# Mutating a minibinder against UPF0102 protein AL1_13060

The target is UPF0102 protein AL1_13060, from Rikenellaceae.

Target sequence: MTAAAETGRAGERAATEYLRRAGYEICALNWRQGRYELDIVACREGVLHFVEVKTRRSGSLTPPEAAATQRKFRALSRAAACYLRTVGWEGEVQFDLAAAEAAADGSVRVELIENALEYNW

Starting minibinder, 72 residues: MTKEEFDEKFKERIKEFEKSLDKSLPIAEKIELFEDFFFKLIDENKKEIENISKQDLFKIILKNLIAFMKRQ

In silico complex, binder last:
């Protein structure tokens, strides 16, 4: 429980740092409004990016279920719509995945996968 | 199909959904019902939209959801 929470926070911090180094402006971190949650909202070159962070320990990999993927996709779309309405963004948007891998030595590697929506319906 | 083609094809279905919607419902519930309806439209028409990328389809869903929210 505590270790899993620390791993998730480390992944989110690493993803945020990765985005900053890559020239993104961070608009929101762990944005919440009611039931709506967004991991990272970042902007670069006039595009607003909703970045989902998936953190795992080295050697652990579990593919998502199709039904679970759709539920996550719907939750993300509702949260994104709420955010965009709140801030009045009318420009281009994109959904990305930050795959964070936590190593035993405490280091975290991040791979940004742009346009990474897994959705089967 | 384009966003405009999608909107034209389904505008009566969307209009009918909104007419049947209980306007007194909390906005969060209206959003869930609209999304349920919208994903059902997509599922029923998979063949006609199979050439749309997942990212483009997501943008279509998002723009329609925002427009719905503005009308409420």
């Amino acid at each position: 429980m505590t270790a899993a929470a620390e791993t998730g926070r480390a992944g989110e911090r690493a993803a945020t740092e990765y985005l900053r180094r890559a020239g993104y402006e961070i608009c929101a971190l762990n944005w919440r409004q009611g039931r709506y949650e967004l991991d990272i909202v970042a902007c670069r070159e006039g595009v607003l990016h909703f970045v989902e962070v998936k953190t795992r320990r080295s050697g652990s990999l579990t593919p998502p279920e199709a039904a679970a993927t759709q539920r996550k996709f719907r939750a993300l779309s509702r949260a994104a719509a709420c955010y965009l309405r709140t801030v009045g963004w009318e420009g281009e948007v994109q959904f990305d995945l930050a795959a964070a891998e936590a190593a035993a030595d405490g280091s975290v590697r991040v791979e940004l996968i742009e346009n990474a929506l897994e959705y089967n319906w | 199909m384009t966003k405009e083609e999608f909107d034209e094809k389904f505008k009566e279905r969307i209009k009918e959904f909104e007419k049947s919607l209980d306007k007194s419902l909390p906005i969060a519930e209206k959003i869930e019902l609209f999304e349920d309806f919208f994903f059902k439209l997509i599922d029923e028409n998979k063949k006609e939209i199979e050439n749309i990328s997942k990212q483009d389809l997501f943008k279509i869903i998002l723009k329609n959801l925002i427009a719905f929210m503005k009308r409420q």

The target site centres on a helix carrying F73, A80, A81 and L84 among the arginines R74, R78 and R85, beside a strand bearing V93 and F95. The binder meets it with helices 2 and 3. All structures and binding outcomes here come from computation, and none from measurement. Each trial mutates the reference, the best binder so far.

## Trial 1: I to R at position 42, F to Y at position 58

Problem: Can helices 2 and 3 each take a more polar residue?

Solution: Predicted affinity falls. Binder I42 originally touches target W121, and F58 lies against target F73, S77, F95 and L117. The variant has no reliable placement, but these largely nonpolar surroundings plausibly disfavor a charge or hydroxyl.

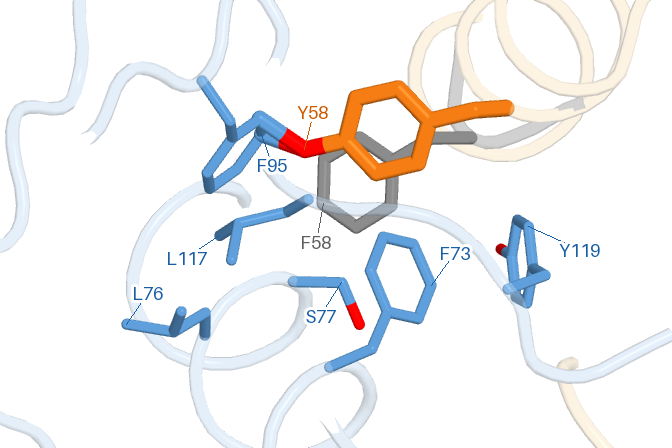
F to Y at position 58, old side chain gray and new orange, with target residues including F73 and F95 in blue. The close-ups each come from a single predicted structure, whose polar contacts are dashed; the discussion ignores those that don't recur across predictions.

## Trial 2: I to E at position 31, F to L at position 39, F to Y at position 58, L to I at position 65

Problem: What follows from changing four hydrophobic residues together?

Solution: The set is predicted to be very damaging. In the reference, I31 and L65 touch target R78, while both phenylalanines meet target F73. With no dependable model of the new complex, the cause stays unresolved.

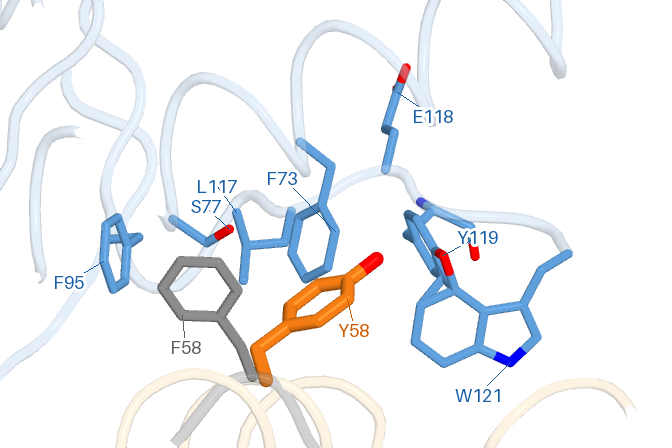
F to Y at position 58, overlaid on the reference pose near target F73, F95 and W121.

## Trial 3: K to L at position 54, L to I at position 62

Problem: How does helix 3 respond to losing a charge and moving a branch?

Solution: Predicted affinity rises, making this the reference. Binder position 54 trades target Y119 for L117 and E118, while position 62 keeps target A81, gains S77 and loses A80, L84 and F95. The new leucine pairing may supply the gain, though neither mutation is tested alone.

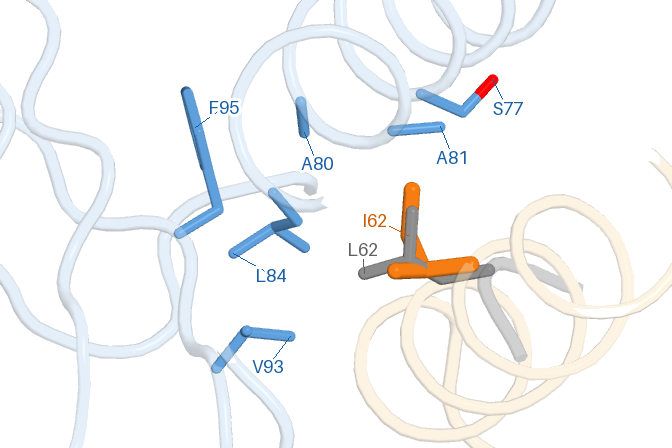
L to I at position 62, near target S77, A81 and L84.

## Trial 4: E to L at position 32, L to Y at position 57, I to N at position 62, M to R at position 69

Problem: What if helix 2 loses an acid and helix 3 becomes more polar?

Solution: This is expected to reduce affinity, and the binding geometry is uncertain. Binder E32's salt bridge to target R35 cannot survive, and asparagine probably suits target A81 less than I62 does.

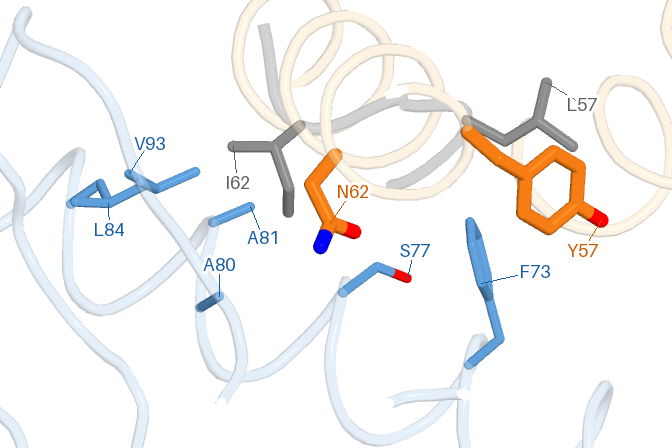
I to N at position 62 and L to Y at position 57, overlaid on the reference pose near target F73 and A81.

## Trial 5: S to K at position 20, K to E at position 46, I to L at position 62, L to F at position 65

Problem: What comes of two charge changes, a restored leucine and a new ring?

Solution: Predicted affinity rises sharply, and this becomes the reference. Binder L62 adds target A80, and F65 reaches target R78 as well as A81, suggesting fuller coverage of the small alanines. Binder D43 replaces D36 in pairing with target R74. Positions 20 and 46 make no lasting target contact before or after.

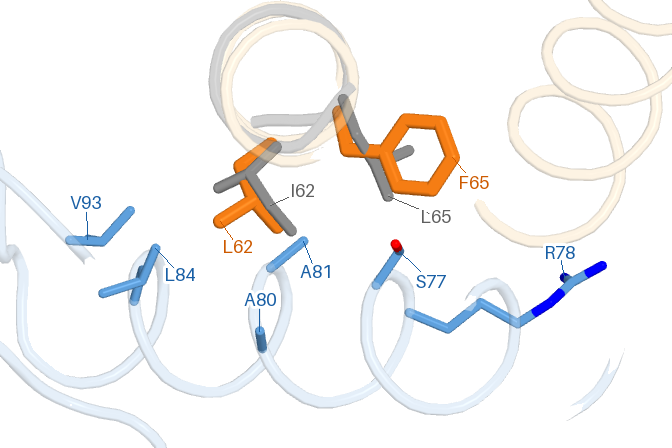
I to L at position 62 and L to F at position 65, near target R78, A80 and A81.

## Trial 6: L to I at position 62, K to Q at position 70

Problem: How does isoleucine fare alongside a neutralized lysine in helix 3?

Solution: The pair is predicted to be damaging. Binder position 62 keeps the same partners, but position 70 loses its contact with target R85 and its salt bridge to E90, which may explain the decline.

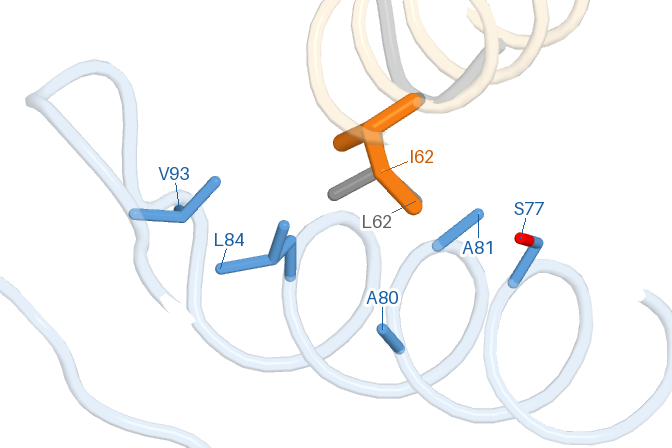
L to I at position 62, beside target S77, A80 and A81.

## Trial 7: K to Q at position 59, L to D at position 62

Problem: Does a more negative helix 3 suit the target?

Solution: Predicted affinity falls steeply, and no trustworthy pose emerges. Glutamine cannot reproduce binder K59's salt bridge to target E92, and burying aspartate where L62 covers target A80 and A81 is probably costly.

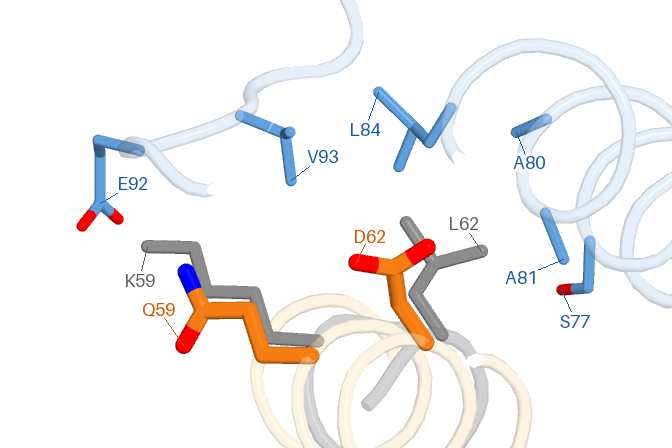
L to D at position 62 and K to Q at position 59, overlaid on the reference pose near target A81 and E92.

## Trial 8: L to M at position 62, I to K at position 66

Problem: What do longer, flexible side chains do in helix 3?

Solution: They are expected to reduce affinity greatly. Binder L62 and I66 together cover target A80, A81 and L84. The new contacts are uncertain, but lysine's charge seems ill suited to that nonpolar patch.

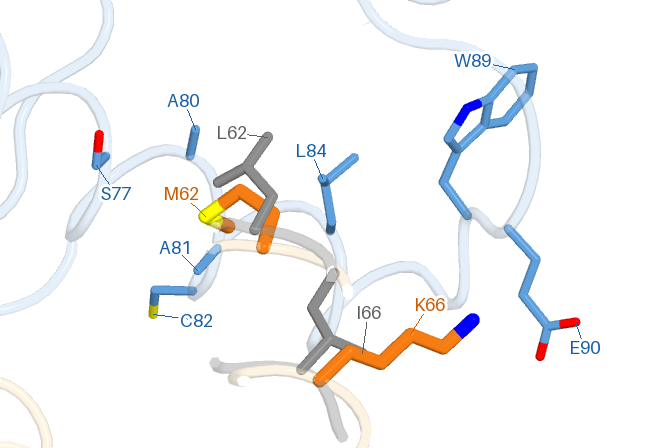
L to M at position 62 and I to K at position 66, overlaid on the reference pose near target A81 and L84.

## Trial 9: F to Q at position 39, M to Q at position 69

Problem: Can glutamine stand in for two hydrophobic residues?

Solution: The exchange is predicted to be severely damaging, leaving no reliable pose. Binder F39 rests on target R74 and R78, and M69 on target A81 and R85. Arginine's hydrocarbon stem offers a packing surface that glutamine probably uses poorly.

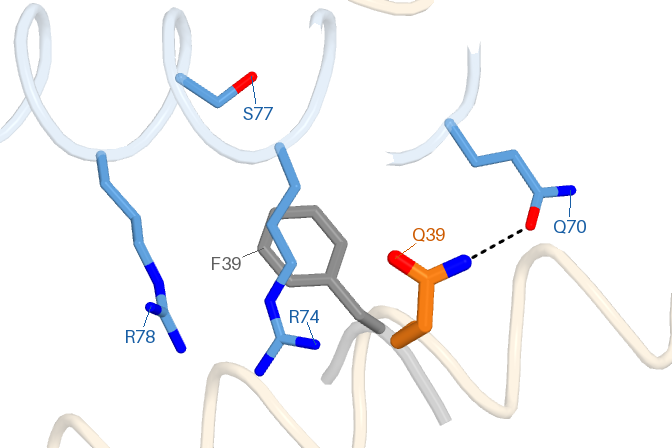
F to Q at position 39, near target R74 and R78.

## Trial 10: F to W at position 39, L to V at position 54

Problem: What if two residues stay hydrophobic but change size?

Solution: Predicted affinity falls sharply, and the binder cannot be placed with confidence. Tryptophan may crowd F39's seat on target R74 and R78, or valine may fall short of target F73 and L117, which L54 reaches.

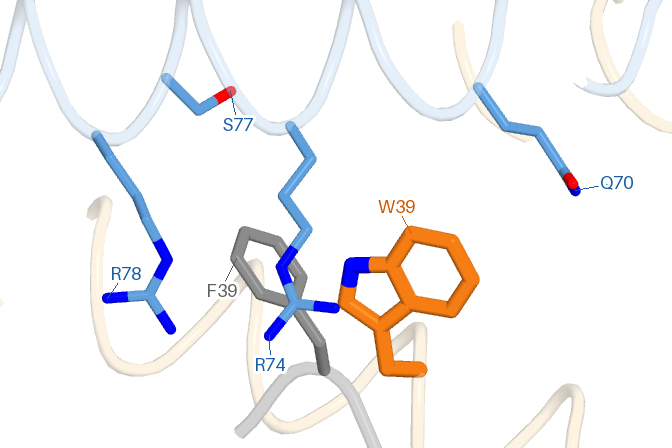
F to W at position 39, near target R74, S77 and R78.

## Trial 11: E to Y at position 32, D to W at position 36, D to E at position 43, F to Y at position 58

Problem: How does altering three helix 2 acids and a helix 3 ring turn out?

Solution: It is expected to reduce affinity substantially. Aromatics cannot keep the salt bridges from binder E32 and D36 to target R35 and R78, and a hydroxyl may disturb F58's pocket around target F50 and L76. The new arrangement is unresolved.

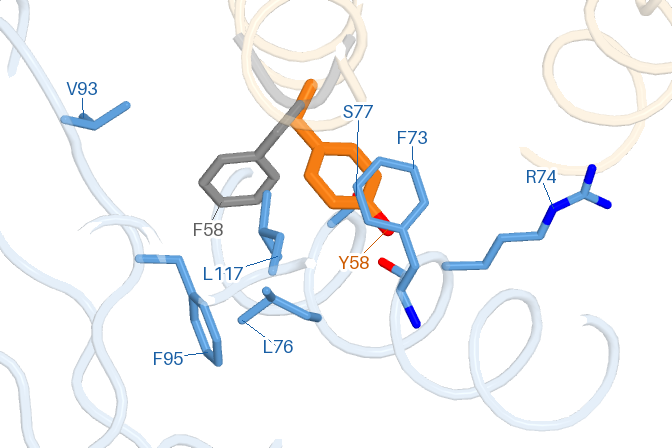
F to Y at position 58, overlaid on the reference pose near target F73, L76 and F95.

## Trial 12: I to T at position 31, E to L at position 35

Problem: What if polar and nonpolar character trade places along helix 2?

Solution: The trade is predicted to be advantageous and becomes the reference. Binder T31 hydrogen bonds to target R85, where I31 has no stable partner. L35 gives up a salt bridge to target R78 but lies against R78 and A81, while binder E32 picks up an R78 salt bridge, plausibly compensating.

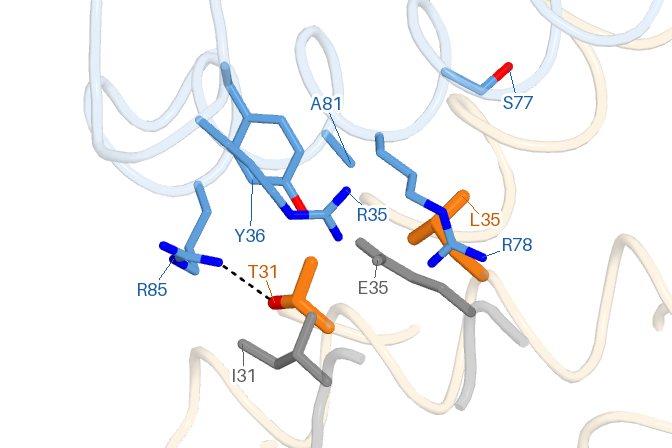
E to L at position 35 and I to T at position 31, near target R78, A81 and R85.

## Trial 13: F to D at position 39, F to Y at position 58

Problem: Can an acid and a tyrosine replace two phenylalanines?

Solution: Predicted affinity falls heavily. Binder D39 forms salt bridges with target R74 and R78 but loses F39's packing, including target F73. Y58 retains only target F73, F95 and L117 from a broad pocket. The new charge pairs apparently cannot repay the lost packing.

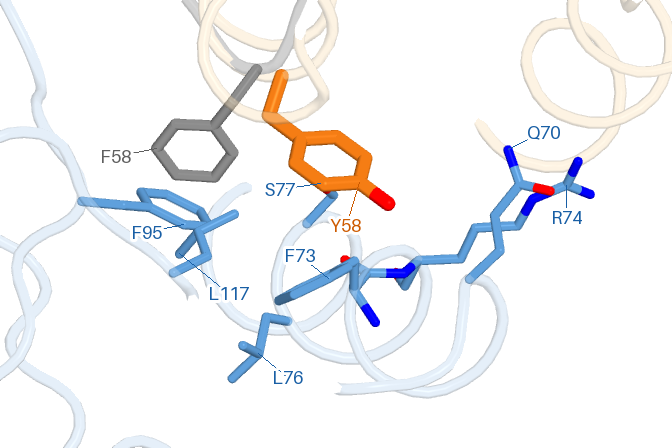
F to Y at position 58, beside target F73, F95 and L117.

## Trial 14: T to E at position 31, Q to K at position 55, L to W at position 57, K to L at position 59

Problem: What results from redistributing charges and adding tryptophan?

Solution: The combination is predicted to be highly damaging. Binder E31 and K55 gain salt bridges to target R85 and E118, and position 57 stays on target F73. Losing Q55's hydrogen bond to the target F95 backbone and K59's bridge to target E92 may outweigh those gains.

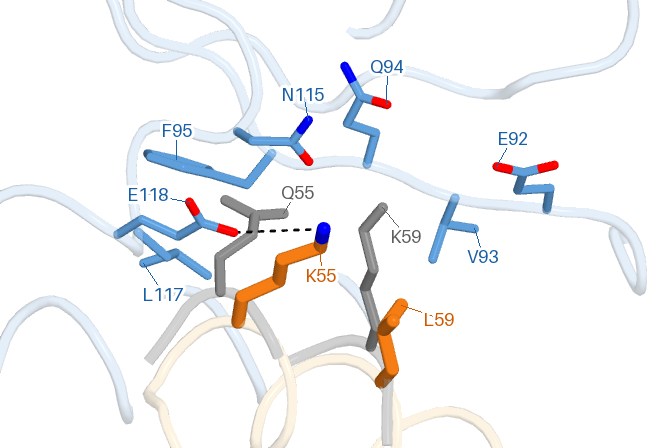
Q to K at position 55 and K to L at position 59, near target E92, F95 and E118.

## Trial 15: E to I at position 32, Q to Y at position 55

Problem: Do these two positions favor less polar side chains?

Solution: The mutations are expected to reduce affinity. Binder I32 only grazes target R78, losing E32's bonds to target R35, Y36 and R78. Y55 keeps target N115 but loses the F95 backbone hydrogen bond. Either polar loss could contribute.

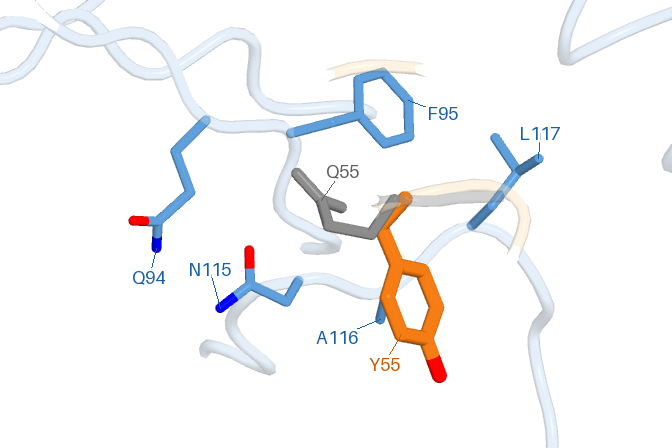
Q to Y at position 55, near target F95 and N115.

## Trial 16: E to Y at position 32, F to L at position 39, L to Y at position 62, K to D at position 70

Problem: What do two added rings, one removed ring and a charge reversal produce?

Solution: Predicted affinity falls markedly, and the binder shifts. Its positions 32 and 70 lose their salt bridges, L39 loses target F73 and S77, and Y62 loses target A80 and V93. Tyrosine may be too bulky there, though the shift blurs individual effects.

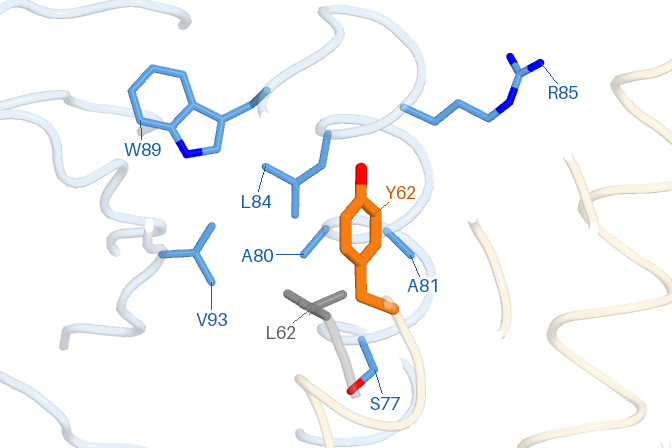
L to Y at position 62, near target A80, A81 and L84.

## Trial 17: F to L at position 39, Q to L at position 55

Problem: Can leucine serve for both a ring and an amide?

Solution: Together these are predicted to be damaging. Binder L39 loses target S77. L55 still touches target F95 and N115, but its side chain cannot hydrogen bond to the backbone, suggesting that contact alone is insufficient.

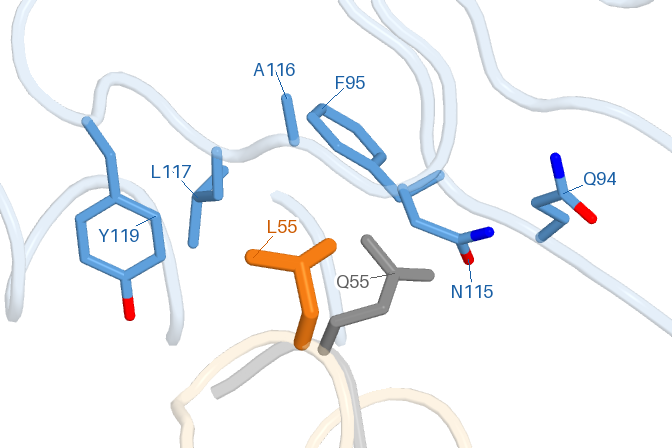
Q to L at position 55, near target Q94, F95 and N115.

## Trial 18: T to I at position 31, F to L at position 65

Problem: What happens when two positions revert to their starting residues?

Solution: The reversions are predicted to be tolerated, with little change, so the reference stays. Binder I31 replaces the hydrogen bond to target R85 with packing, and L65 keeps target A81 while losing R85. Both positions appear permissive, unless their effects cancel.

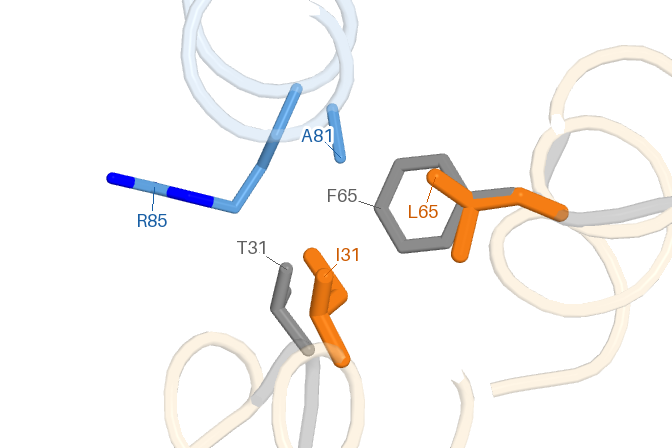
T to I at position 31 and F to L at position 65, near target A81 and R85.

## Trial 19: F to L at position 6, L to F at position 35, I to L at position 42, L to F at position 54

Problem: How does reshaping hydrophobic residues across all three helices fare?

Solution: Predicted affinity falls. Binder F35 adds target S77, F54 adds target Q70, position 42 stays on target F73, and position 6 remains without a lasting target contact. Although binder F39 loses target S77, the contacts do not clearly explain the decline.

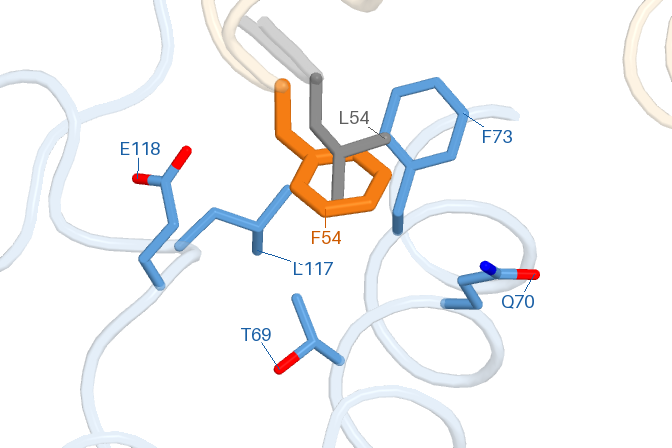
L to F at position 54, near target Q70, F73 and L117.

## What the target wants from a binder

The best design is that of trial 12, which builds on trials 3 and 5. Its predicted affinity is far above the start's, and its modelled interface is confident.

Final sequence: MTKEEFDEKFKERIKEFEKKLDKSLPIAEKTELFLDFFFKLIDENEKEIENISLQDLFKIILKNFIAFMKRQ

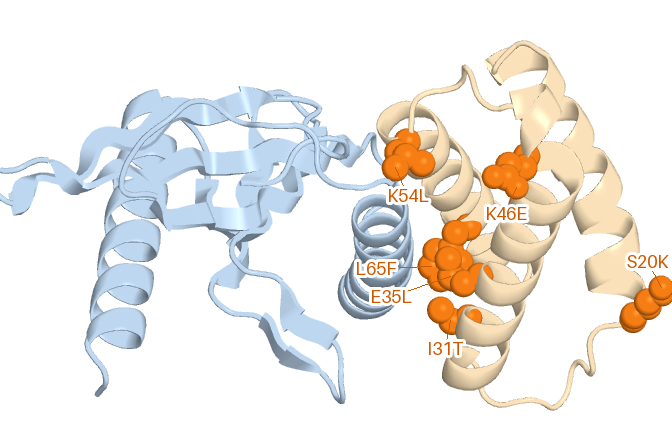
The final complex, target pale blue and binder pale orange, with side chains that differ from the start as orange spheres.

Because mutations always come in groups, individual preferences are inferences. The predictions favor a closely fitted hydrophobic centre. Binder F58 fills the pocket between the target's helix and strands, F39 lies against target F73, R74 and R78, and L54 reaches target F73 and L117. Binder L35, L62, F65 and I66 cover the target patch around A81 and L84, with some latitude at position 65, as at position 31.

Around this centre, they favor matched polar partners: acids at binder positions 32, 36 and 43 for target R35, R78 and R74, lysines at 59 and 70 for target E92 and E90, and glutamine at 55 for the target F95 backbone. They disfavor variants that put tyrosine at 58, replace F39, bring polar or charged groups to 62 or 66, or gain salt bridges at the expense of central packing or that backbone hydrogen bond.